# Fitting an antibody to a helix-turn-helix DNA binding domain protein

This site on a helix-turn-helix DNA binding domain protein mixes aromatic side chains with polar groups across helices and loops. A binder, here an antibody Fv, must cover the greasy surfaces while making up for the hydrogen bonds that buried polar groups lose with water.

Target sequence: MTTIAARPLNVIANEIKRDWAKPFYGAAPYLDAMAALGDIDERYGCYSAEFIVLGFLANSGSWRGQVARRIKKELTDILG

Starting antibody: VH: EVTLKESGPALVKPTQTLTLTCTFSGFSLSTPGVIVGWIRQPPGKALEWLANIFFFDEKRYNPSLKNRLTISKDTSKNQVVLTMTNMDPVDTATYYCARNKEGIFYVWGQGTMVTVSS VL: DIQMTQSPSSLSASVGDRVTITCLASEDIDDNLAWYQQKPGKAPKLLIYAADTLQSGVPSRFSGSGSGTDYTLTISSLQPEDFATYYCQQYDSLPSTFGGGTKVEIK

All structures and binding effects described here are computed, not measured. Antibody residues are labelled heavy or light and numbered sequentially along each chain.

## Trial 1: heavy P32G

Heavy P32, in CDR-H1, rests against target F51 and L54. What happens when it becomes glycine?

Prediction: A large loss, with no reliable bound arrangement. Glycine probably sacrifices both packing and the loop shape that proline imposes.

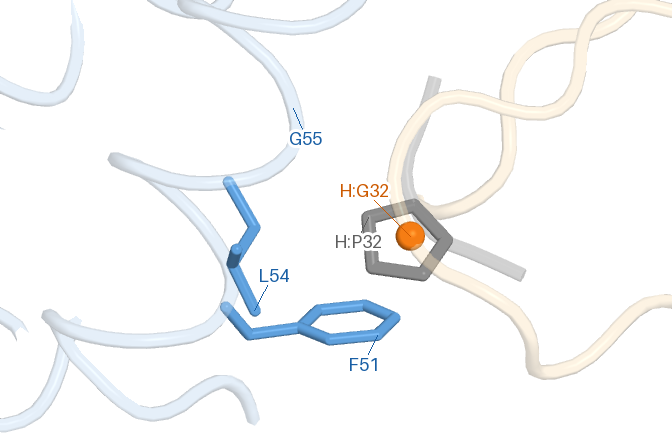
Heavy P32G with target F51, L54 and G55; close-ups show the old side chain gray, the new orange and target residues blue. These views use one predicted model apiece and draw its polar contacts as dashes; the discussion ignores those that don't recur across predictions.

## Trial 2: light D92E

Light D92, in CDR-L3, forms a salt bridge with target K22. Does a longer acid matter?

Prediction: Essentially no change. The bridge persists, presumably because flexible lysine accommodates either length. Aspartate stays.

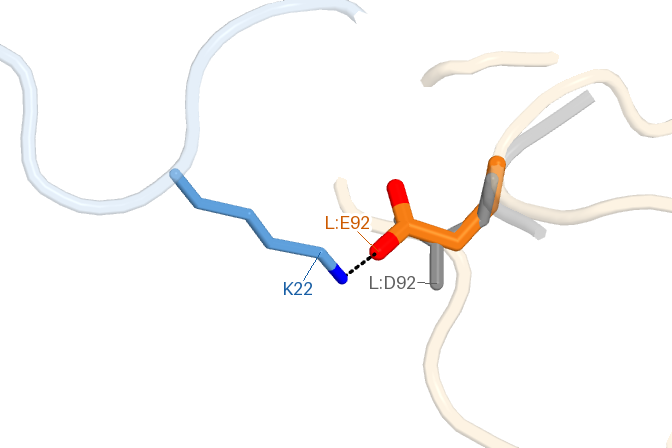
Light D92E with target K22.

## Trial 3: heavy E58K

Heavy E58, in CDR-H2, only grazes target P29. What does reversing its charge do?

Prediction: The effect is positive, and the mutation is kept. Lysine also only grazes P29, but heavy N52 gains a hydrogen bond to target Y25, and heavy F54 and F55 reach P29. Heavy F56 and E102 lose some packing. The benefit may be indirect.

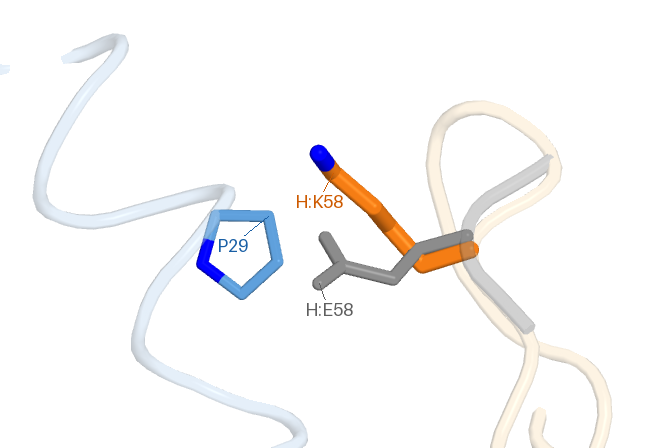
Heavy E58K with target P29.

## Trial 4: heavy N52T

In the best design so far, heavy N52 of CDR-H2 hydrogen-bonds to target Y25. How does threonine compare?

Prediction: A loss. Threonine makes no stable contact, and heavy F54 leaves target P29. The shorter side chain probably cannot reach Y25.

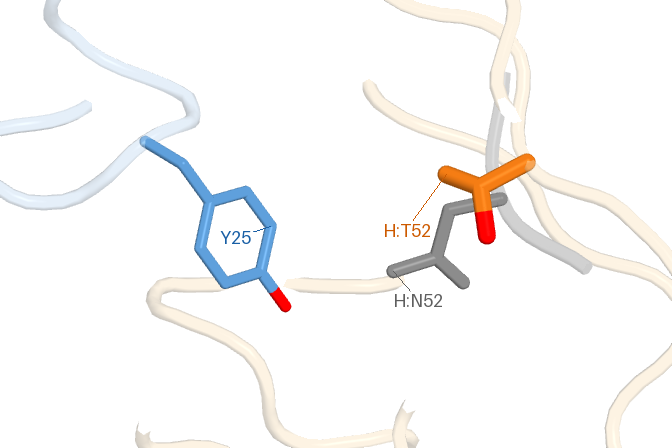
Heavy N52T with target Y25.

## Trial 5: heavy P32I

Heavy P32 lies against target F51 and L54. What follows from placing isoleucine there?

Prediction: The effect is strongly negative. Isoleucine touches both residues, but heavy G33 and N52 lose their hydrogen bonds to the target. Proline's value seems to include positioning the neighboring backbone.

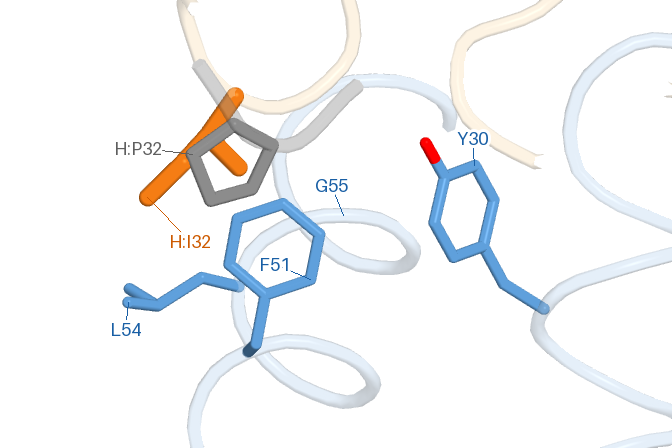
Heavy P32I with target Y30, F51, L54 and G55.

## Trial 6: heavy F55Y

Heavy F55, in CDR-H2, contacts target P29, Y30, Y47, F51 and I52. What does adding a hydroxyl do?

Prediction: The effect is negative. Tyrosine gives up P29 and I52, and heavy N52 loses its hydrogen bond, although heavy F56 gains target Y30 and I52. Accommodating the hydroxyl may shift the loop.

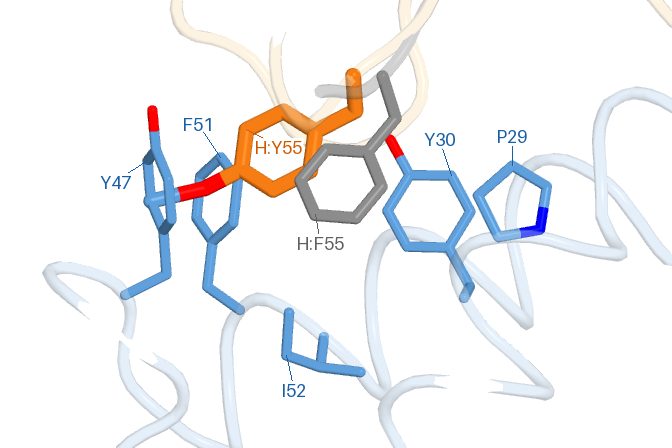
Heavy F55Y with target P29, Y30, Y47, F51 and I52.

## Trial 7: heavy G33W

The backbone of heavy G33, in CDR-H1, hydrogen-bonds to target Y30 and N59. How does tryptophan fare here?

Prediction: The loss is large, and the antibody cannot be placed with confidence. Such a close backbone approach probably leaves no room for the rings.

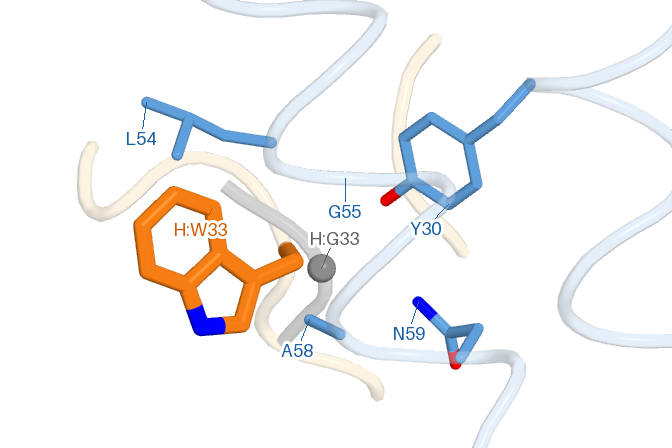
Heavy G33W with target Y30, L54, G55, A58 and N59.

## Trial 8: heavy K101F

Heavy K101, in CDR-H3, currently just brushes target A58. What if an aromatic ring replaces its charged side chain?

Prediction: A loss. Phenylalanine also makes only marginal contact, while heavy N52 leaves target Y25 and heavy F54 leaves target P29. The local contacts do not explain the result.

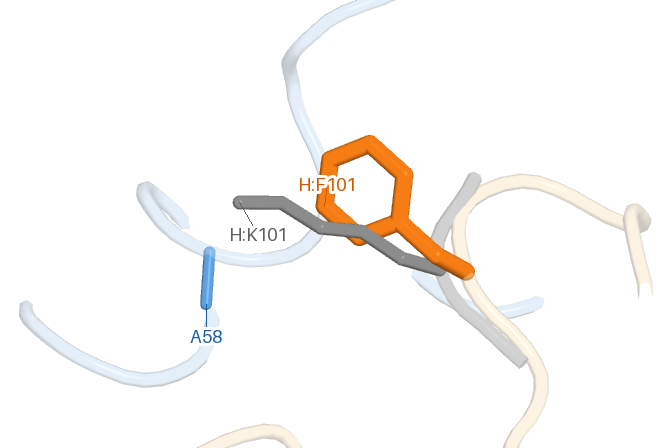
Heavy K101F with target A58.

## Trial 9: heavy E102D

Heavy E102, in CDR-H3, hydrogen-bonds to the target backbone from N59 through S62 and lies against N59, S60 and G61. What does shortening it do?

Prediction: A gain, which is carried forward. Aspartate bonds and packs only with target G61, while heavy K101 regains a bond to the target A58 backbone present at the start. The shorter acid may seat the loop with less strain.

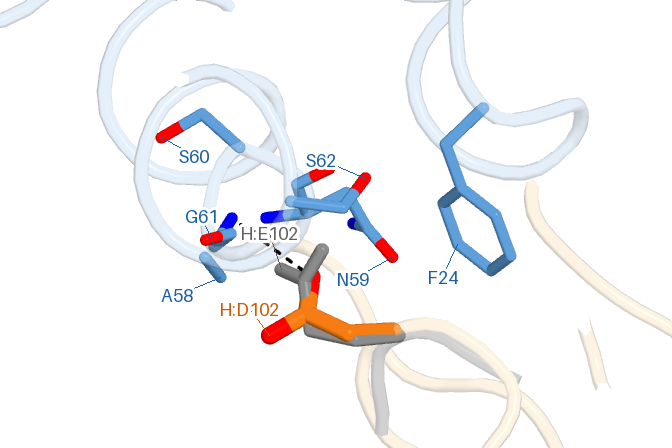
Heavy E102D with target F24, A58, N59, S60, G61 and S62.

## Trial 10: heavy F55A

Heavy F55 now touches target Y30, Y47, F51 and I52. What happens without its ring?

Prediction: The effect is positive, and alanine joins the best design so far. It sits against target P29 and Y30, while heavy F56 picks up target Y30 and I52, and heavy K58 settles onto P29. Less bulk may let the whole loop fit more closely.

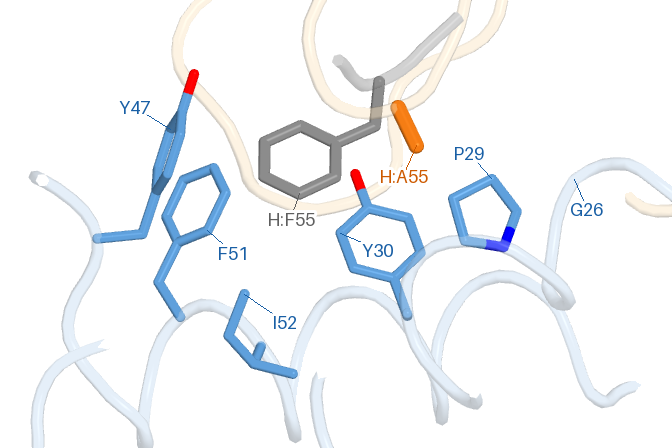
Heavy F55A with target G26, P29, Y30, Y47, F51 and I52.

## Trial 11: heavy G33M

Heavy G33 still bonds through its backbone to target Y30 and N59. How does flexible methionine compare?

Prediction: A large loss, with no dependable binding geometry. Flexibility apparently cannot compensate for a lack of space.

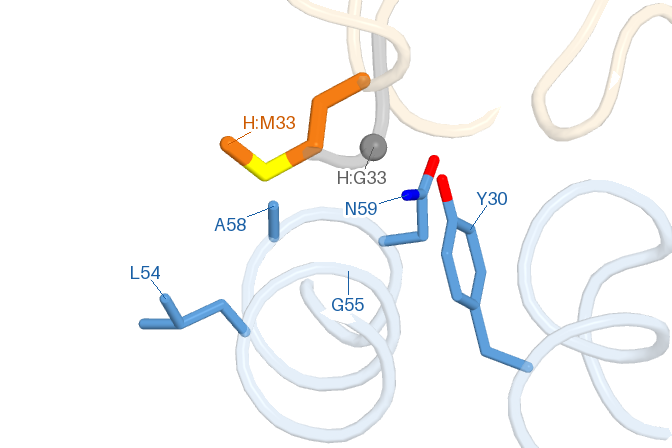
Heavy G33M with target Y30, L54, G55, A58 and N59.

## Trial 12: heavy A55Y

Heavy A55 meets target P29 and Y30. What does tyrosine do in this setting?

Prediction: The effect is strongly negative. Tyrosine contacts target Y47 and F51 instead, and heavy F54 loses P29. The ring probably holds the loop away from the helix carrying P29.

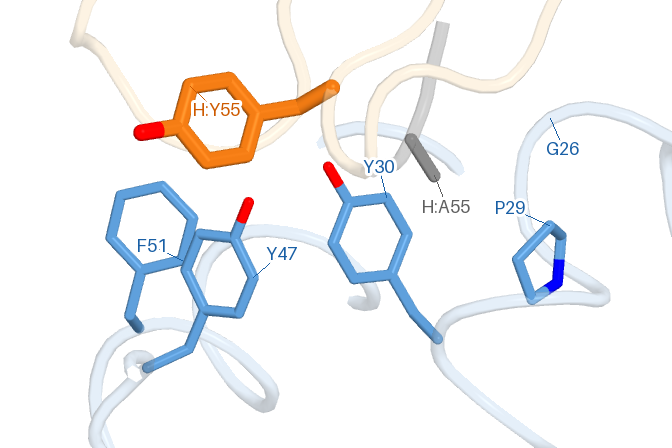
Heavy A55Y with target G26, P29, Y30, Y47 and F51.

## Trial 13: heavy G33D

Heavy G33 has polar partners in target Y30 and N59. What comes of giving it aspartate's short, charged side chain?

Prediction: A large loss. Both backbone bonds vanish, and aspartate merely skims target A58. Heavy P32 bonds to Y30 instead, but heavy I35, N52 and F54 lose contacts, suggesting a displaced interface.

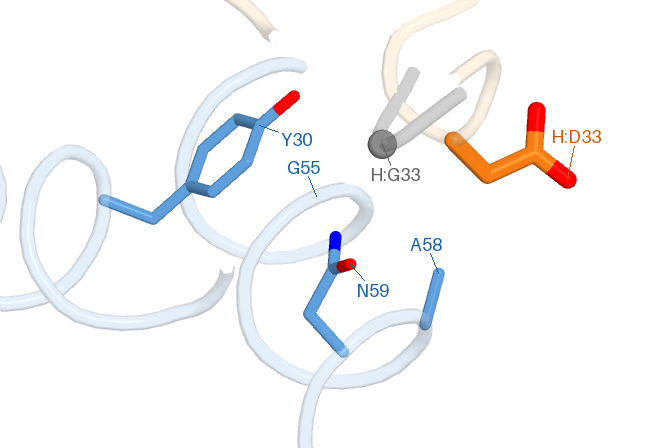
Heavy G33D with target Y30, G55, A58 and N59.

## Trial 14: heavy A55V

Heavy A55 offers a methyl group to target P29 and Y30. Does branched valine make a difference?

Prediction: The effect is about neutral, so alanine stays. Valine keeps both contacts, though heavy F56 loses Y30. A little extra nonpolar bulk seems tolerable.

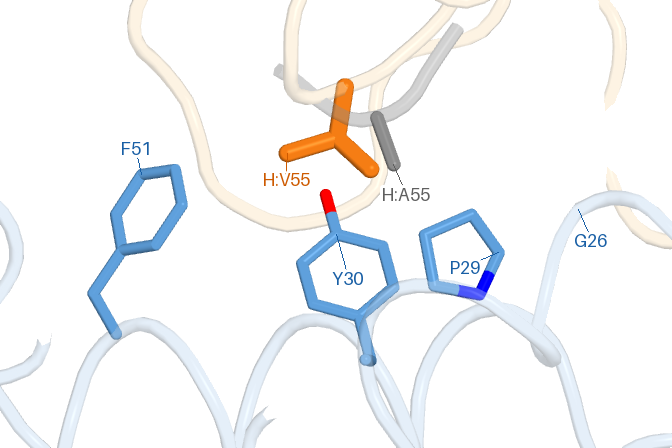
Heavy A55V with target G26, P29, Y30 and F51.

## Trial 15: heavy G103M

Heavy G103, in CDR-H3, scarcely reaches target F24. What does methionine bring?

Prediction: A loss. Methionine packs against target F24 and S62, but heavy K101 loses its bond to target A58. The added packing may come at the cost of loop geometry.

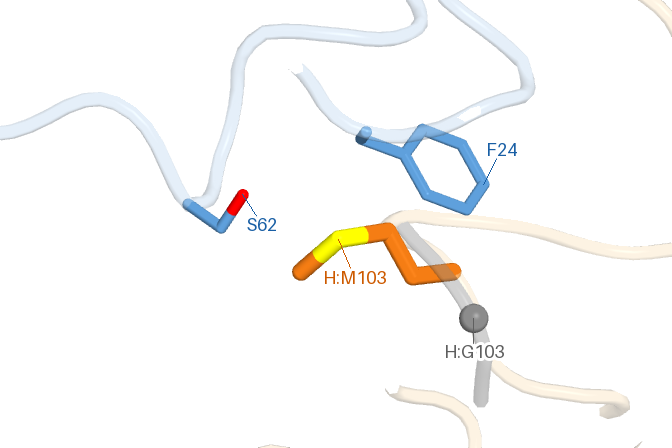
Heavy G103M with target F24 and S62.

## Trial 16: heavy D102L

Heavy D102 touches target G61 and hydrogen-bonds to its backbone. How does similarly branched but nonpolar leucine fare?

Prediction: The effect is negative. Leucine contacts target F24, N59 and G61, but the G61 bond disappears, as does heavy K101's bond to target A58. This stretch of backbone likely prefers polar partners.

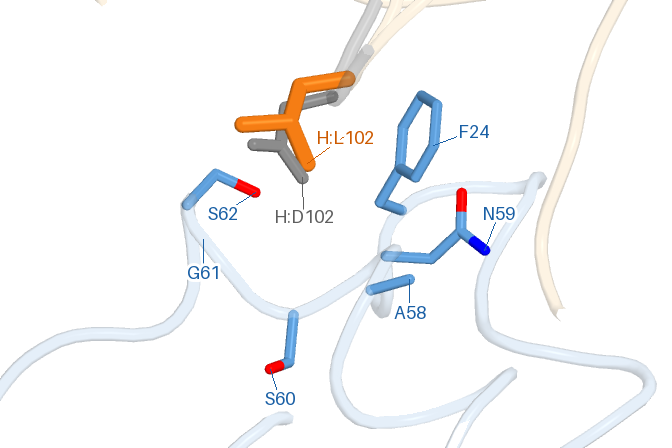
Heavy D102L with target F24, A58, N59, S60, G61 and S62.

## Trial 17: heavy A55N

Heavy A55 nestles against target P29 and Y30. What happens with an amide there?

Prediction: A loss. Asparagine hydrogen-bonds to Y30 and packs against it and target F51, but leaves P29. Heavy N52, F54 and F56 also lose contacts, which probably outweighs the new bond.

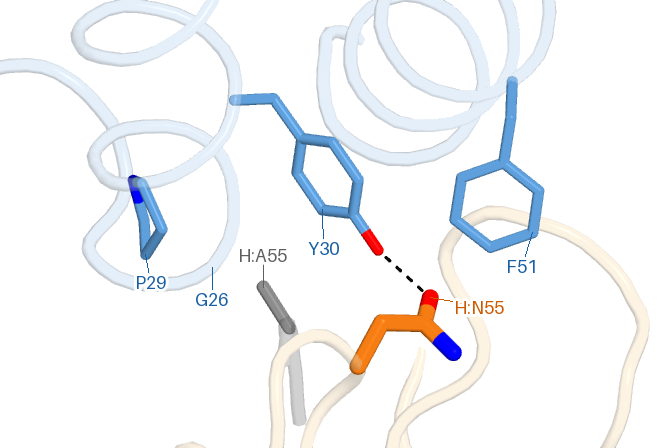
Heavy A55N with target G26, P29, Y30 and F51.

## Heavy F55A + E58K + E102D

The best design overall carries heavy F55A + E58K + E102D, a large predicted gain over the start, with a confidently modelled interface.

Final sequence: VH: EVTLKESGPALVKPTQTLTLTCTFSGFSLSTPGVIVGWIRQPPGKALEWLANIFAFDKKRYNPSLKNRLTISKDTSKNQVVLTMTNMDPVDTATYYCARNKDGIFYVWGQGTMVTVSS VL: DIQMTQSPSSLSASVGDRVTITCLASEDIDDNLAWYQQKPGKAPKLLIYAADTLQSGVPSRFSGSGSGTDYTLTISSLQPEDFATYYCQQYDSLPSTFGGGTKVEIK

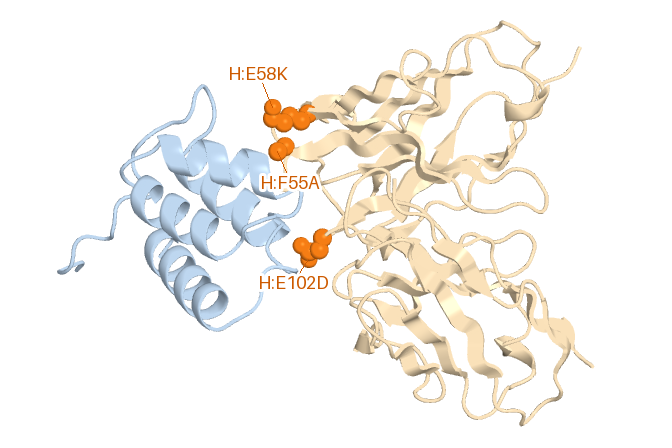
The final complex, with the target pale blue, the binder pale orange and side chains that differ from the start as orange spheres.

## What this target wants

The predictions favor an interface carried mainly by the heavy chain. In CDR-H1, they favor proline at heavy 32 against target F51 and L54, and glycine at heavy 33 for backbone bonds to target Y30 and N59.

In CDR-H2, they favor a small nonpolar residue at heavy 55, between the aromatic heavy F54 and F56 that cover the surface around target P29. Asparagine suits heavy 52, and lysine is preferred to glutamate at heavy 58. In CDR-H3, heavy K101 and D102 provide polar partners for the target backbone, with glycine preferred to methionine at heavy 103. Light 92 accepts either acid, while heavy I35 and light L94 supply packing that no trial tests.

The predictions argue most strongly against replacing heavy P32 or G33 and against tyrosine at heavy 55. They also disfavor asparagine there and the greasy substitutions tried at heavy 101 to 103. Extra contacts at one position appear to matter less than preserving the fit of its neighbors.